# A nanobody against a helix-turn-helix protein

The target is a DNA-binding helix-turn-helix protein from *Abiotrophia defectiva*, or possibly one domain of it.

Target sequence: MLKDDHSVGSNIRDIREQLGISKVGLAERIGIHRNAVAKIESGERKLNQKGLKVFARALGVTVQDILAGI

Starting nanobody, numbered sequentially along the chain: QVQLVESGGGLVQAGGSLRLSCAASGATSSIAIMTWFRQAPGKEREFVAAVFISSGATTYLPSVKGRFTISRDNAKNTVYLQMSSLKPEDTAVYYCGGAARLRGRKAEGYDYWGQGTQVTVSS

In silico complex, binder last:
């Protein structure tokens, strides 16, 4: 069980920042509010498999990149 | 348990080209990102370019975008930095860094480092 691991959300934030994409910019690519991006990055909101694919596509990476080190 | 070895540095005239290599060995399957940094005398290490290992996605320092290309040969566990249109301000020791996950573009987020390779661009 990985309940104390670094969240999927922190990897999404790190990837987004590495690529130079703002929270608002990512939200626009996905079609959600930037507050939803913030909650996902903080771990307050979890993603299912479909959500992971949506974020990976929006960032131009793979789900494997998002799950790195988890 | 991961070793990174840079090569390909040297002296080159302004406007010239060089290709740097970073060969990874050991337990490389845990590496999620490989990154080039550089350090000029009296300055801190500066992010240059990164490649995400799974997707192949890349990102660049704005001042090198269009002049430098990062790439990876998965079969050789080797990352390259092709540098073109070199300028004297590109003079630095170039370091290869690797990490199992990201904490941004700062050197402190990287787990593995090579010893560096010197690049000197004369005017």
């Amino acid at each position: 069980m990985l309940k104390d691991d670094h969240s999927v959300g922190s990897n999404i934030r790190d990837i987004r920042e590495q690529l130079g994409i703002s929270k608002v910019g990512l939200a626009e690519r996905i079609g959600i509010h930037r507050n939803a991006v913030a909650k996902i990055e903080s771990g307050e909101r979890k993603l299912n498999q479909k959500g992971l694919k949506v974020f990976a596509r929006a960032l131009g990476v793979t789900v494997q990149d998002i799950l790195a080190g988890i | 348990q991961v070793q990174l070895v840079e090569s390909g540095g040297g002296l080159v005239q302004a406007g010239g080209s060089l290709r740097l290599s970073c060969a990874a060995s050991g337990a490389t399957s845990s590496i999620a990102i490989m990154t080039w940094f550089r350090q000029a005398p009296g300055k801190e290490r500066e992010f240059v370019a990164a490649v995400f290992i799974s997707s192949g996605a890349t990102t660049y320092l704005p001042s090198v975008k269009g002049r430098f290309t990062i790439s990876r040969d998965n079969a050789k566990n080797t990352v390259y930095l092709q540098m073109s249109s070199l300028k004297p301000e590109d003079t630095a020791v170039y370091y290869c860094g690797g990490a199992a996950r990201l904490r941004g573009r700062k050197a402190e987020g990287y787990d593995y480092w090579g010893q560096g390779t010197q690049v000197t661009v004369s005017s």

None of these binders was made or tested, so every structure and binding effect here is a prediction.

## Around the target's Ile15, Asp65 and Gly69

Does L102H undermine what the starting design already does well? No, it is predicted to build on it. The binder's Leu102, in the CDR3 loop, rests against the target's Ile15. Histidine keeps that contact and adds a hydrogen bond to the backbone of Asp65, which leucine's side chain cannot make. Elsewhere, the binder's Phe52 reaches Val61, Arg101 meets Gly69, and the Gly104 backbone bonds to Gln18, so the benefit may be shared across the interface. This variant becomes the running best.

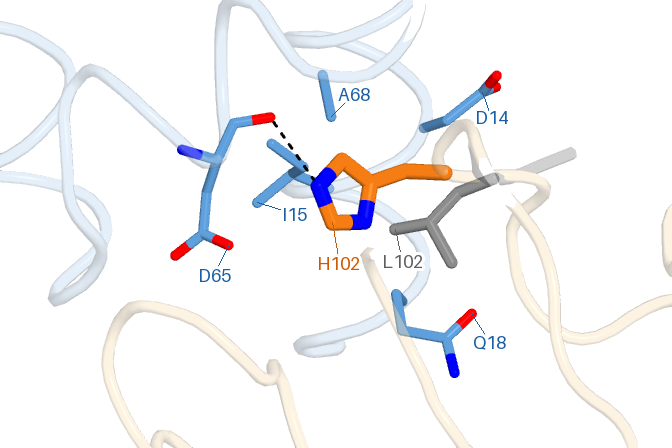
L102H near the target's Ile15, Gln18 and Asp65, with the old side chain gray, the new one orange and target residues blue. Dashes in these pictures mark polar contacts in a single prediction; the text goes by what most predictions agree on, which may be fewer bonds.

How is predicted binding affected by A100P? It isn't, really. Proline at this CDR3 position only grazes the target's Ala68 and Gly69, as alanine does. The binder's Arg101 trades Gly69 for Ala68, and His102 gains a hydrogen bond to Asp65, with no net benefit. The running best keeps Ala100.

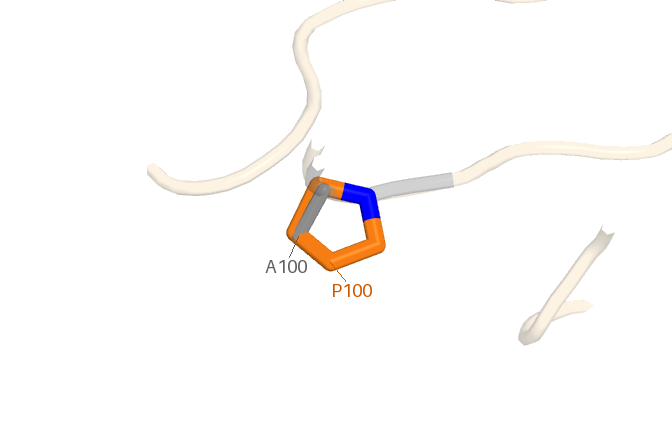
A100P, with no target residue close enough to be drawn.

Would the S55R variant be a stronger or a weaker candidate for binding? Far weaker, the prediction suggests. The binder's Ser55, in CDR2, lies against the target's Val61 and hydrogen-bonds to Asp65 through both side chain and backbone. Arginine might seem a natural partner for aspartate, but the variant has no reliably modelled binding position. Probably this spot suits a small hydroxyl group and lacks room for a long side chain. Ser55 stays.

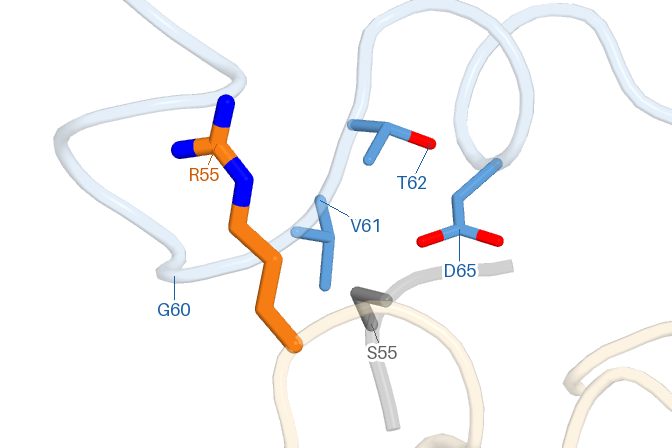
S55R with the target's Gly60, Val61, Thr62 and Asp65.

Is the A100I variant predicted to strengthen or weaken binding? To strengthen it. Like alanine, isoleucine only brushes the target's Ala68 and Gly69, so its own contacts do not explain the gain. The binder's His102 acquires a hydrogen bond to Asp65, while Ser55 loses its backbone bond to that residue. The bulkier side chain may help by settling the loop. Ile100 joins His102 in the running best.

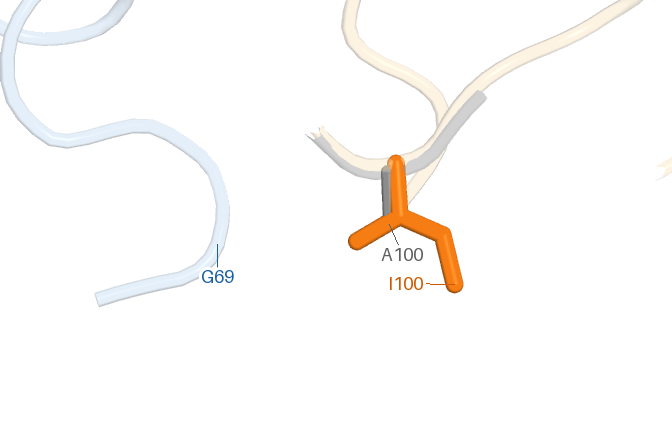
A100I beside the target's Gly69.

Does H102Y render the binder less effective? Yes, far less effective in the model. The binder's His102 touches the target's Ile15 and Asp65 and hydrogen-bonds to the latter. Tyrosine does all this, bonds to the Asp65 backbone as well, and reaches Asp14 and Ala68. The binder's Ser55 and Tyr110 also gain bonds. These contacts do not explain the setback, though the larger ring may be a strained fit. More contacts need not make a better design, and His102 stays.

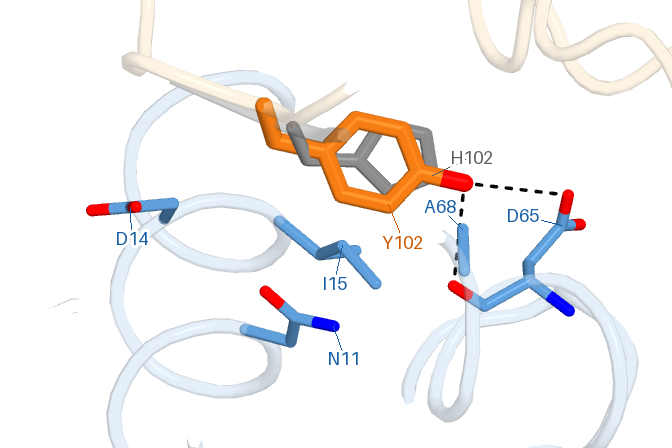
H102Y among the target's Asn11, Asp14, Ile15, Asp65 and Ala68.

## CDR3 beside the target's Gln18

It may be a basic question, but what does G104H do to affinity? It is expected to reduce it. The binder's Gly104 sits at the edge of contact with the target's Asp14 and Gln18, and histidine merely skims Gln18. Glycine allows backbone shapes that other residues find costly, so the swap may disturb the loop while offering nothing in return. Gly104 is kept.

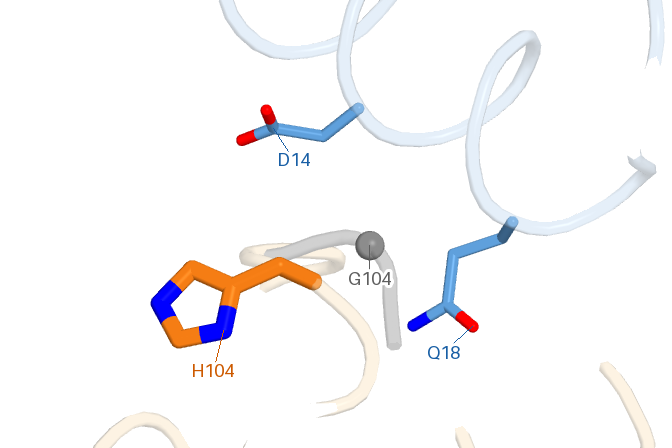
G104H near the target's Asp14 and Gln18.

Does R105I undermine what the running best does well? Yes, according to the prediction. The binder's Arg105 lies along the target's Gln18, with hydrogen bonds running from its side chain to that residue's backbone and from its own backbone to Gln18. Isoleucine, shorter and nonpolar, makes no lasting contact. The binder's Ile33 also slips from Gln18, and Thr59 from Leu19, suggesting that arginine helps seat the whole patch. Arg105 stays.

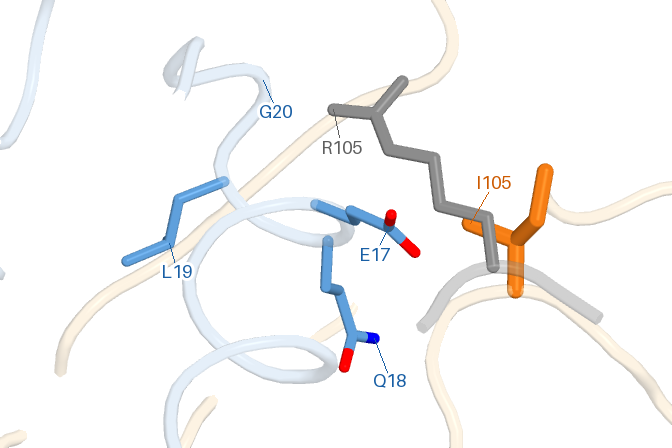
R105I with the target's Glu17, Gln18, Leu19 and Gly20.

## The rim near the target's Gly69 and Gln64

How is modelled binding affected by I100L? Hardly at all. Leucine passes as lightly over the target's Ala68 and Gly69 as isoleucine does. Since proline was no better than alanine, this binder position seems to favor a larger aliphatic side chain, with little regard for where it branches. The running best keeps Ile100.

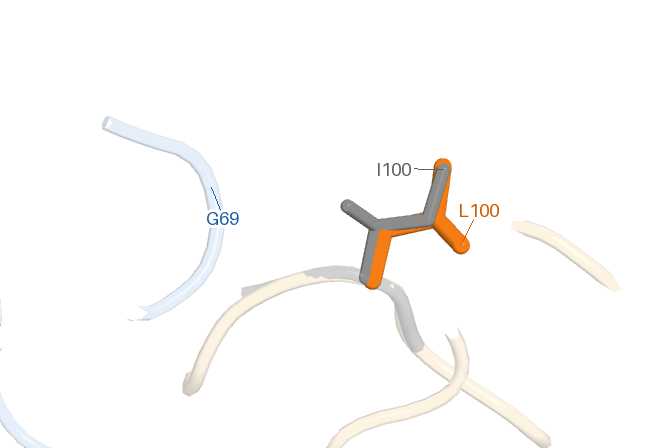
I100L beside the target's Gly69.

Would S54G make a stronger or a weaker candidate? A much weaker one, as computed. The binder's Ser54, in CDR2, hydrogen-bonds to the target's Thr62 and Gln64 and nestles against Gln64. Glycine gives this up for a faint touch on Asp65, and the binder's His102 loses its bond to Asp65 too. The serine hydroxyl appears to anchor this polar edge, and it is retained.

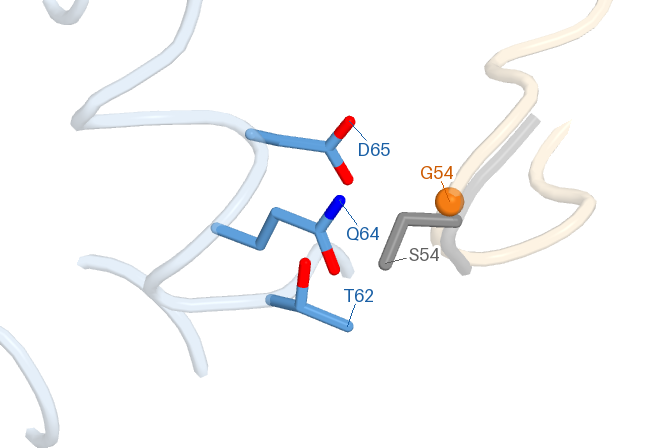
S54G with the target's Thr62, Gln64 and Asp65.

## The surface around the target's Gln18

Is G104F predicted to strengthen or weaken binding? To weaken it greatly. Where the binder's glycine only skirts the target's Asp14 and Gln18, phenylalanine leans on Glu17, a charged partner with little to offer a nonpolar ring. The binder's Ser55 regains its backbone bond to Asp65, but Phe52 leaves Val61 and His102 loses its Asp65 bond. As with histidine, a ring here may distort the loop. Gly104 remains.

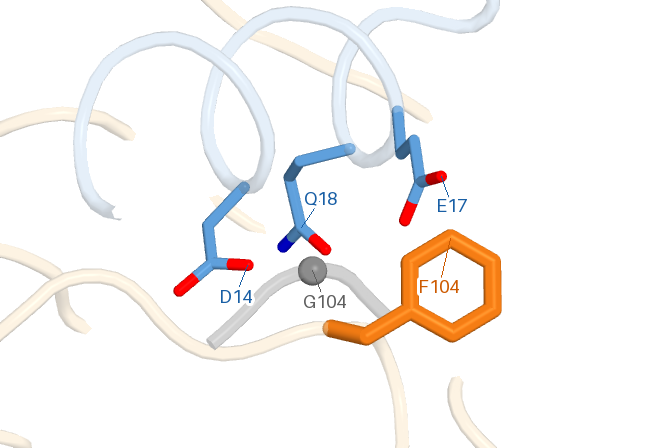
G104F near the target's Asp14, Glu17 and Gln18.

Does Y110V make the binder less effective? Yes, the model has it far less effective. Tyr110, late in the binder's CDR3, only grazes the target's Gln18 in the running best, yet with valine no dependable complex emerges. So light a contact hardly explains this, and the ring may also support the loop's shape. Tyr110 stays.

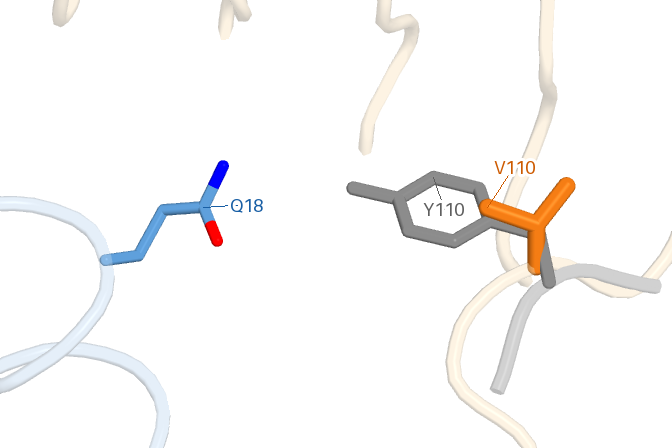
Y110V near the target's Gln18, with the variant laid onto the earlier design's pose.

And what does T35L do to affinity? It lowers the predicted affinity. Threonine at this CDR1 position and its leucine replacement both lie just within reach of the target's Gln18, so the contacts give no explanation. Leucine may crowd neighboring binder residues. Thr35 is kept.

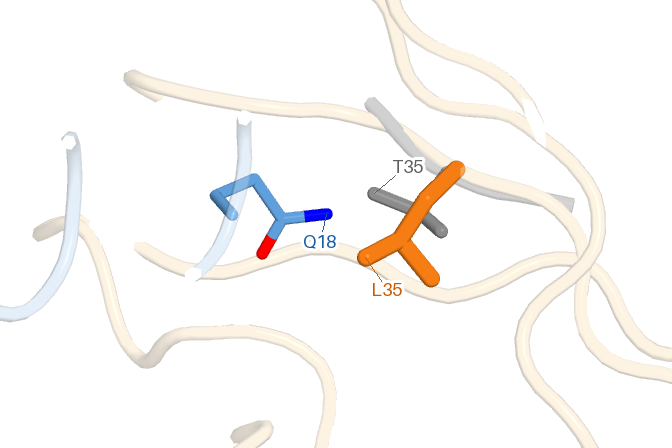
T35L beside the target's Gln18.

## From the target's Ile15 across to Gln18

Does H102I undermine the running best? No, it is predicted to build on it. Isoleucine keeps histidine's contacts with the target's Ile15 and Asp65 but gives up the hydrogen bond to Asp65. Meanwhile the binder's Ile100 forms a backbone-to-backbone bond with Gly69, and framework residue Phe47 meets Gln18. The binder's Thr59 moves its bond from the backbone of Gln18 to the side chain, and Arg105 loses the bond made by its own backbone.

A compact nonpolar side chain plausibly suits Ile15. Leucine fared worse than histidine, albeit before Ile100 was present, so shape probably matters as well as greasiness. The running best now carries Ile100 and Ile102.

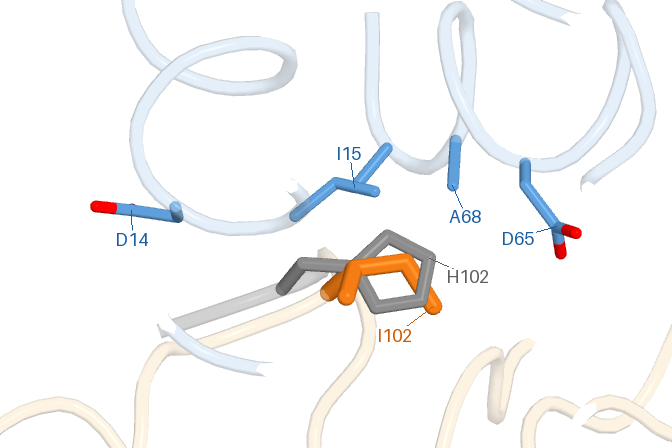
H102I among the target's Asp14, Ile15, Asp65 and Ala68.

How is predicted binding affected by Y110T? Very negatively. In this running best, the binder's Tyr110 hydrogen-bonds to the target's Gln18. Threonine also has a hydroxyl but much less reach, and it holds no stable contact. The binder shifts, losing the links from Phe47 and Thr59 to Gln18 and from Ile100 to Gly69. Taken with valine, this suggests that tyrosine's size and ring matter. Tyr110 stays.

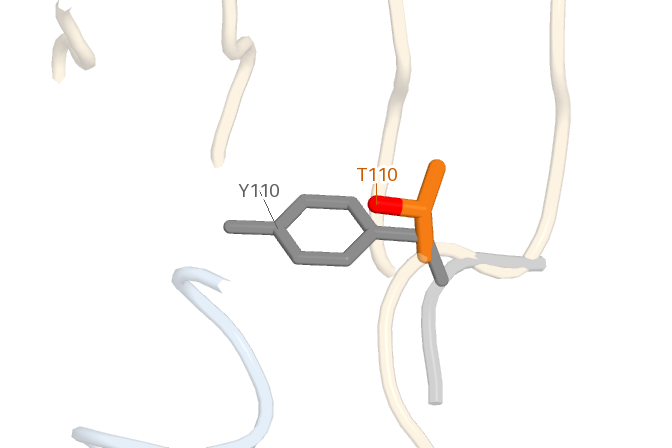
Y110T, with the old binder laid onto the new pose and no target residue close enough to be drawn.

Would the I33L variant be a stronger or a weaker candidate? Weaker, it seems from the model. The binder's Ile33, in CDR1, presses against the target's Gln18, whereas leucine scarcely reaches it, and the backbone bond between the binder's Ile100 and the target's Gly69 disappears. The two side chains are isomers, so the branch point probably matters here. Ile33 is retained.

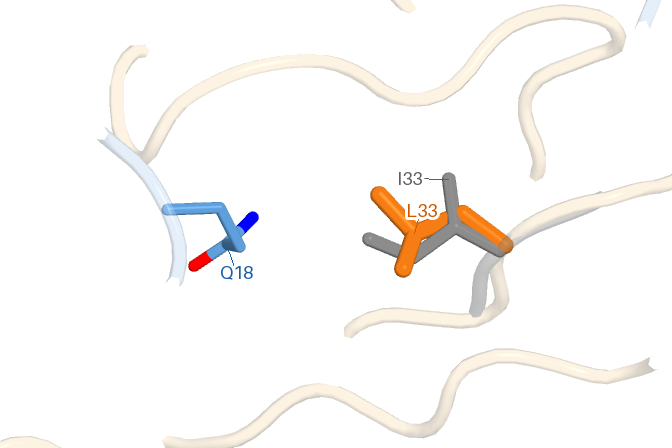
I33L beside the target's Gln18.

Is I102K predicted to strengthen or weaken binding? To weaken it sharply. The binder's Ile102 fits against the target's Ile15 and Asp65, while lysine holds on to neither, despite the nearby negative charge. The binder's Phe52 loses Val61, Ile100 loses its bond to Gly69, and Thr59's bond reverts to the Gln18 backbone. A long, charged side chain seems ill suited to this partly nonpolar spot. Ile102 stays.

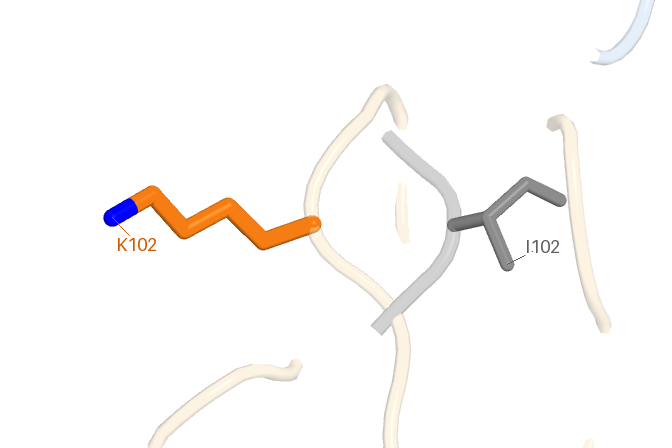
I102K, with the old binder laid onto the new pose and no target residue close enough to be drawn.

## What this target wants

The best design overall carries A100I/L102I. It is predicted to bind far better than the start, through a confidently modelled interface.

Final sequence: QVQLVESGGGLVQAGGSLRLSCAASGATSSIAIMTWFRQAPGKEREFVAAVFISSGATTYLPSVKGRFTISRDNAKNTVYLQMSSLKPEDTAVYYCGGAIRIRGRKAEGYDYWGQGTQVTVSS

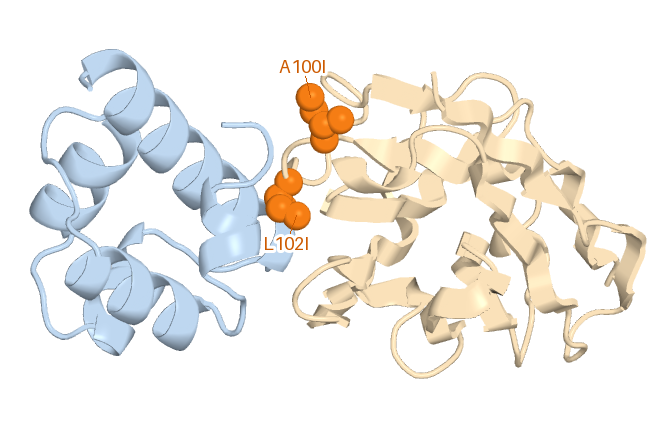
The whole final complex, with the target pale blue, the binder pale orange and the side chains that differ from the start as orange spheres.

The predictions favor surrounding the target's helical Gln18. The binder's Ile33, Phe47 and Phe52 enclose it, while Thr59, Arg105, Tyr110 and the backbones of Arg103 and Gly104 supply hydrogen bonds. Arg103 also forms a salt bridge with the target's Asp14, though no swap probes it.

Over the target's Ile15, Leu19 and Val61, the modelled interface relies on nonpolar contact, with the binder's Phe52 spanning them and a compact isoleucine at 102 against Ile15. Near the target's Gly69, the predictions favor isoleucine or leucine at binder position 100. Along the target's Thr62, Gln64 and Asp65, they favor the small hydroxyl side chains of the binder's Ser54 and Ser55.

In the binder, they argue against rings at 104, tyrosine or lysine at 102, leucine at 33 or 35, and shortening Ser54, Arg105 or Tyr110. They also discourage placing a long positive side chain at 55 or 102 simply because the target's Asp65 is close.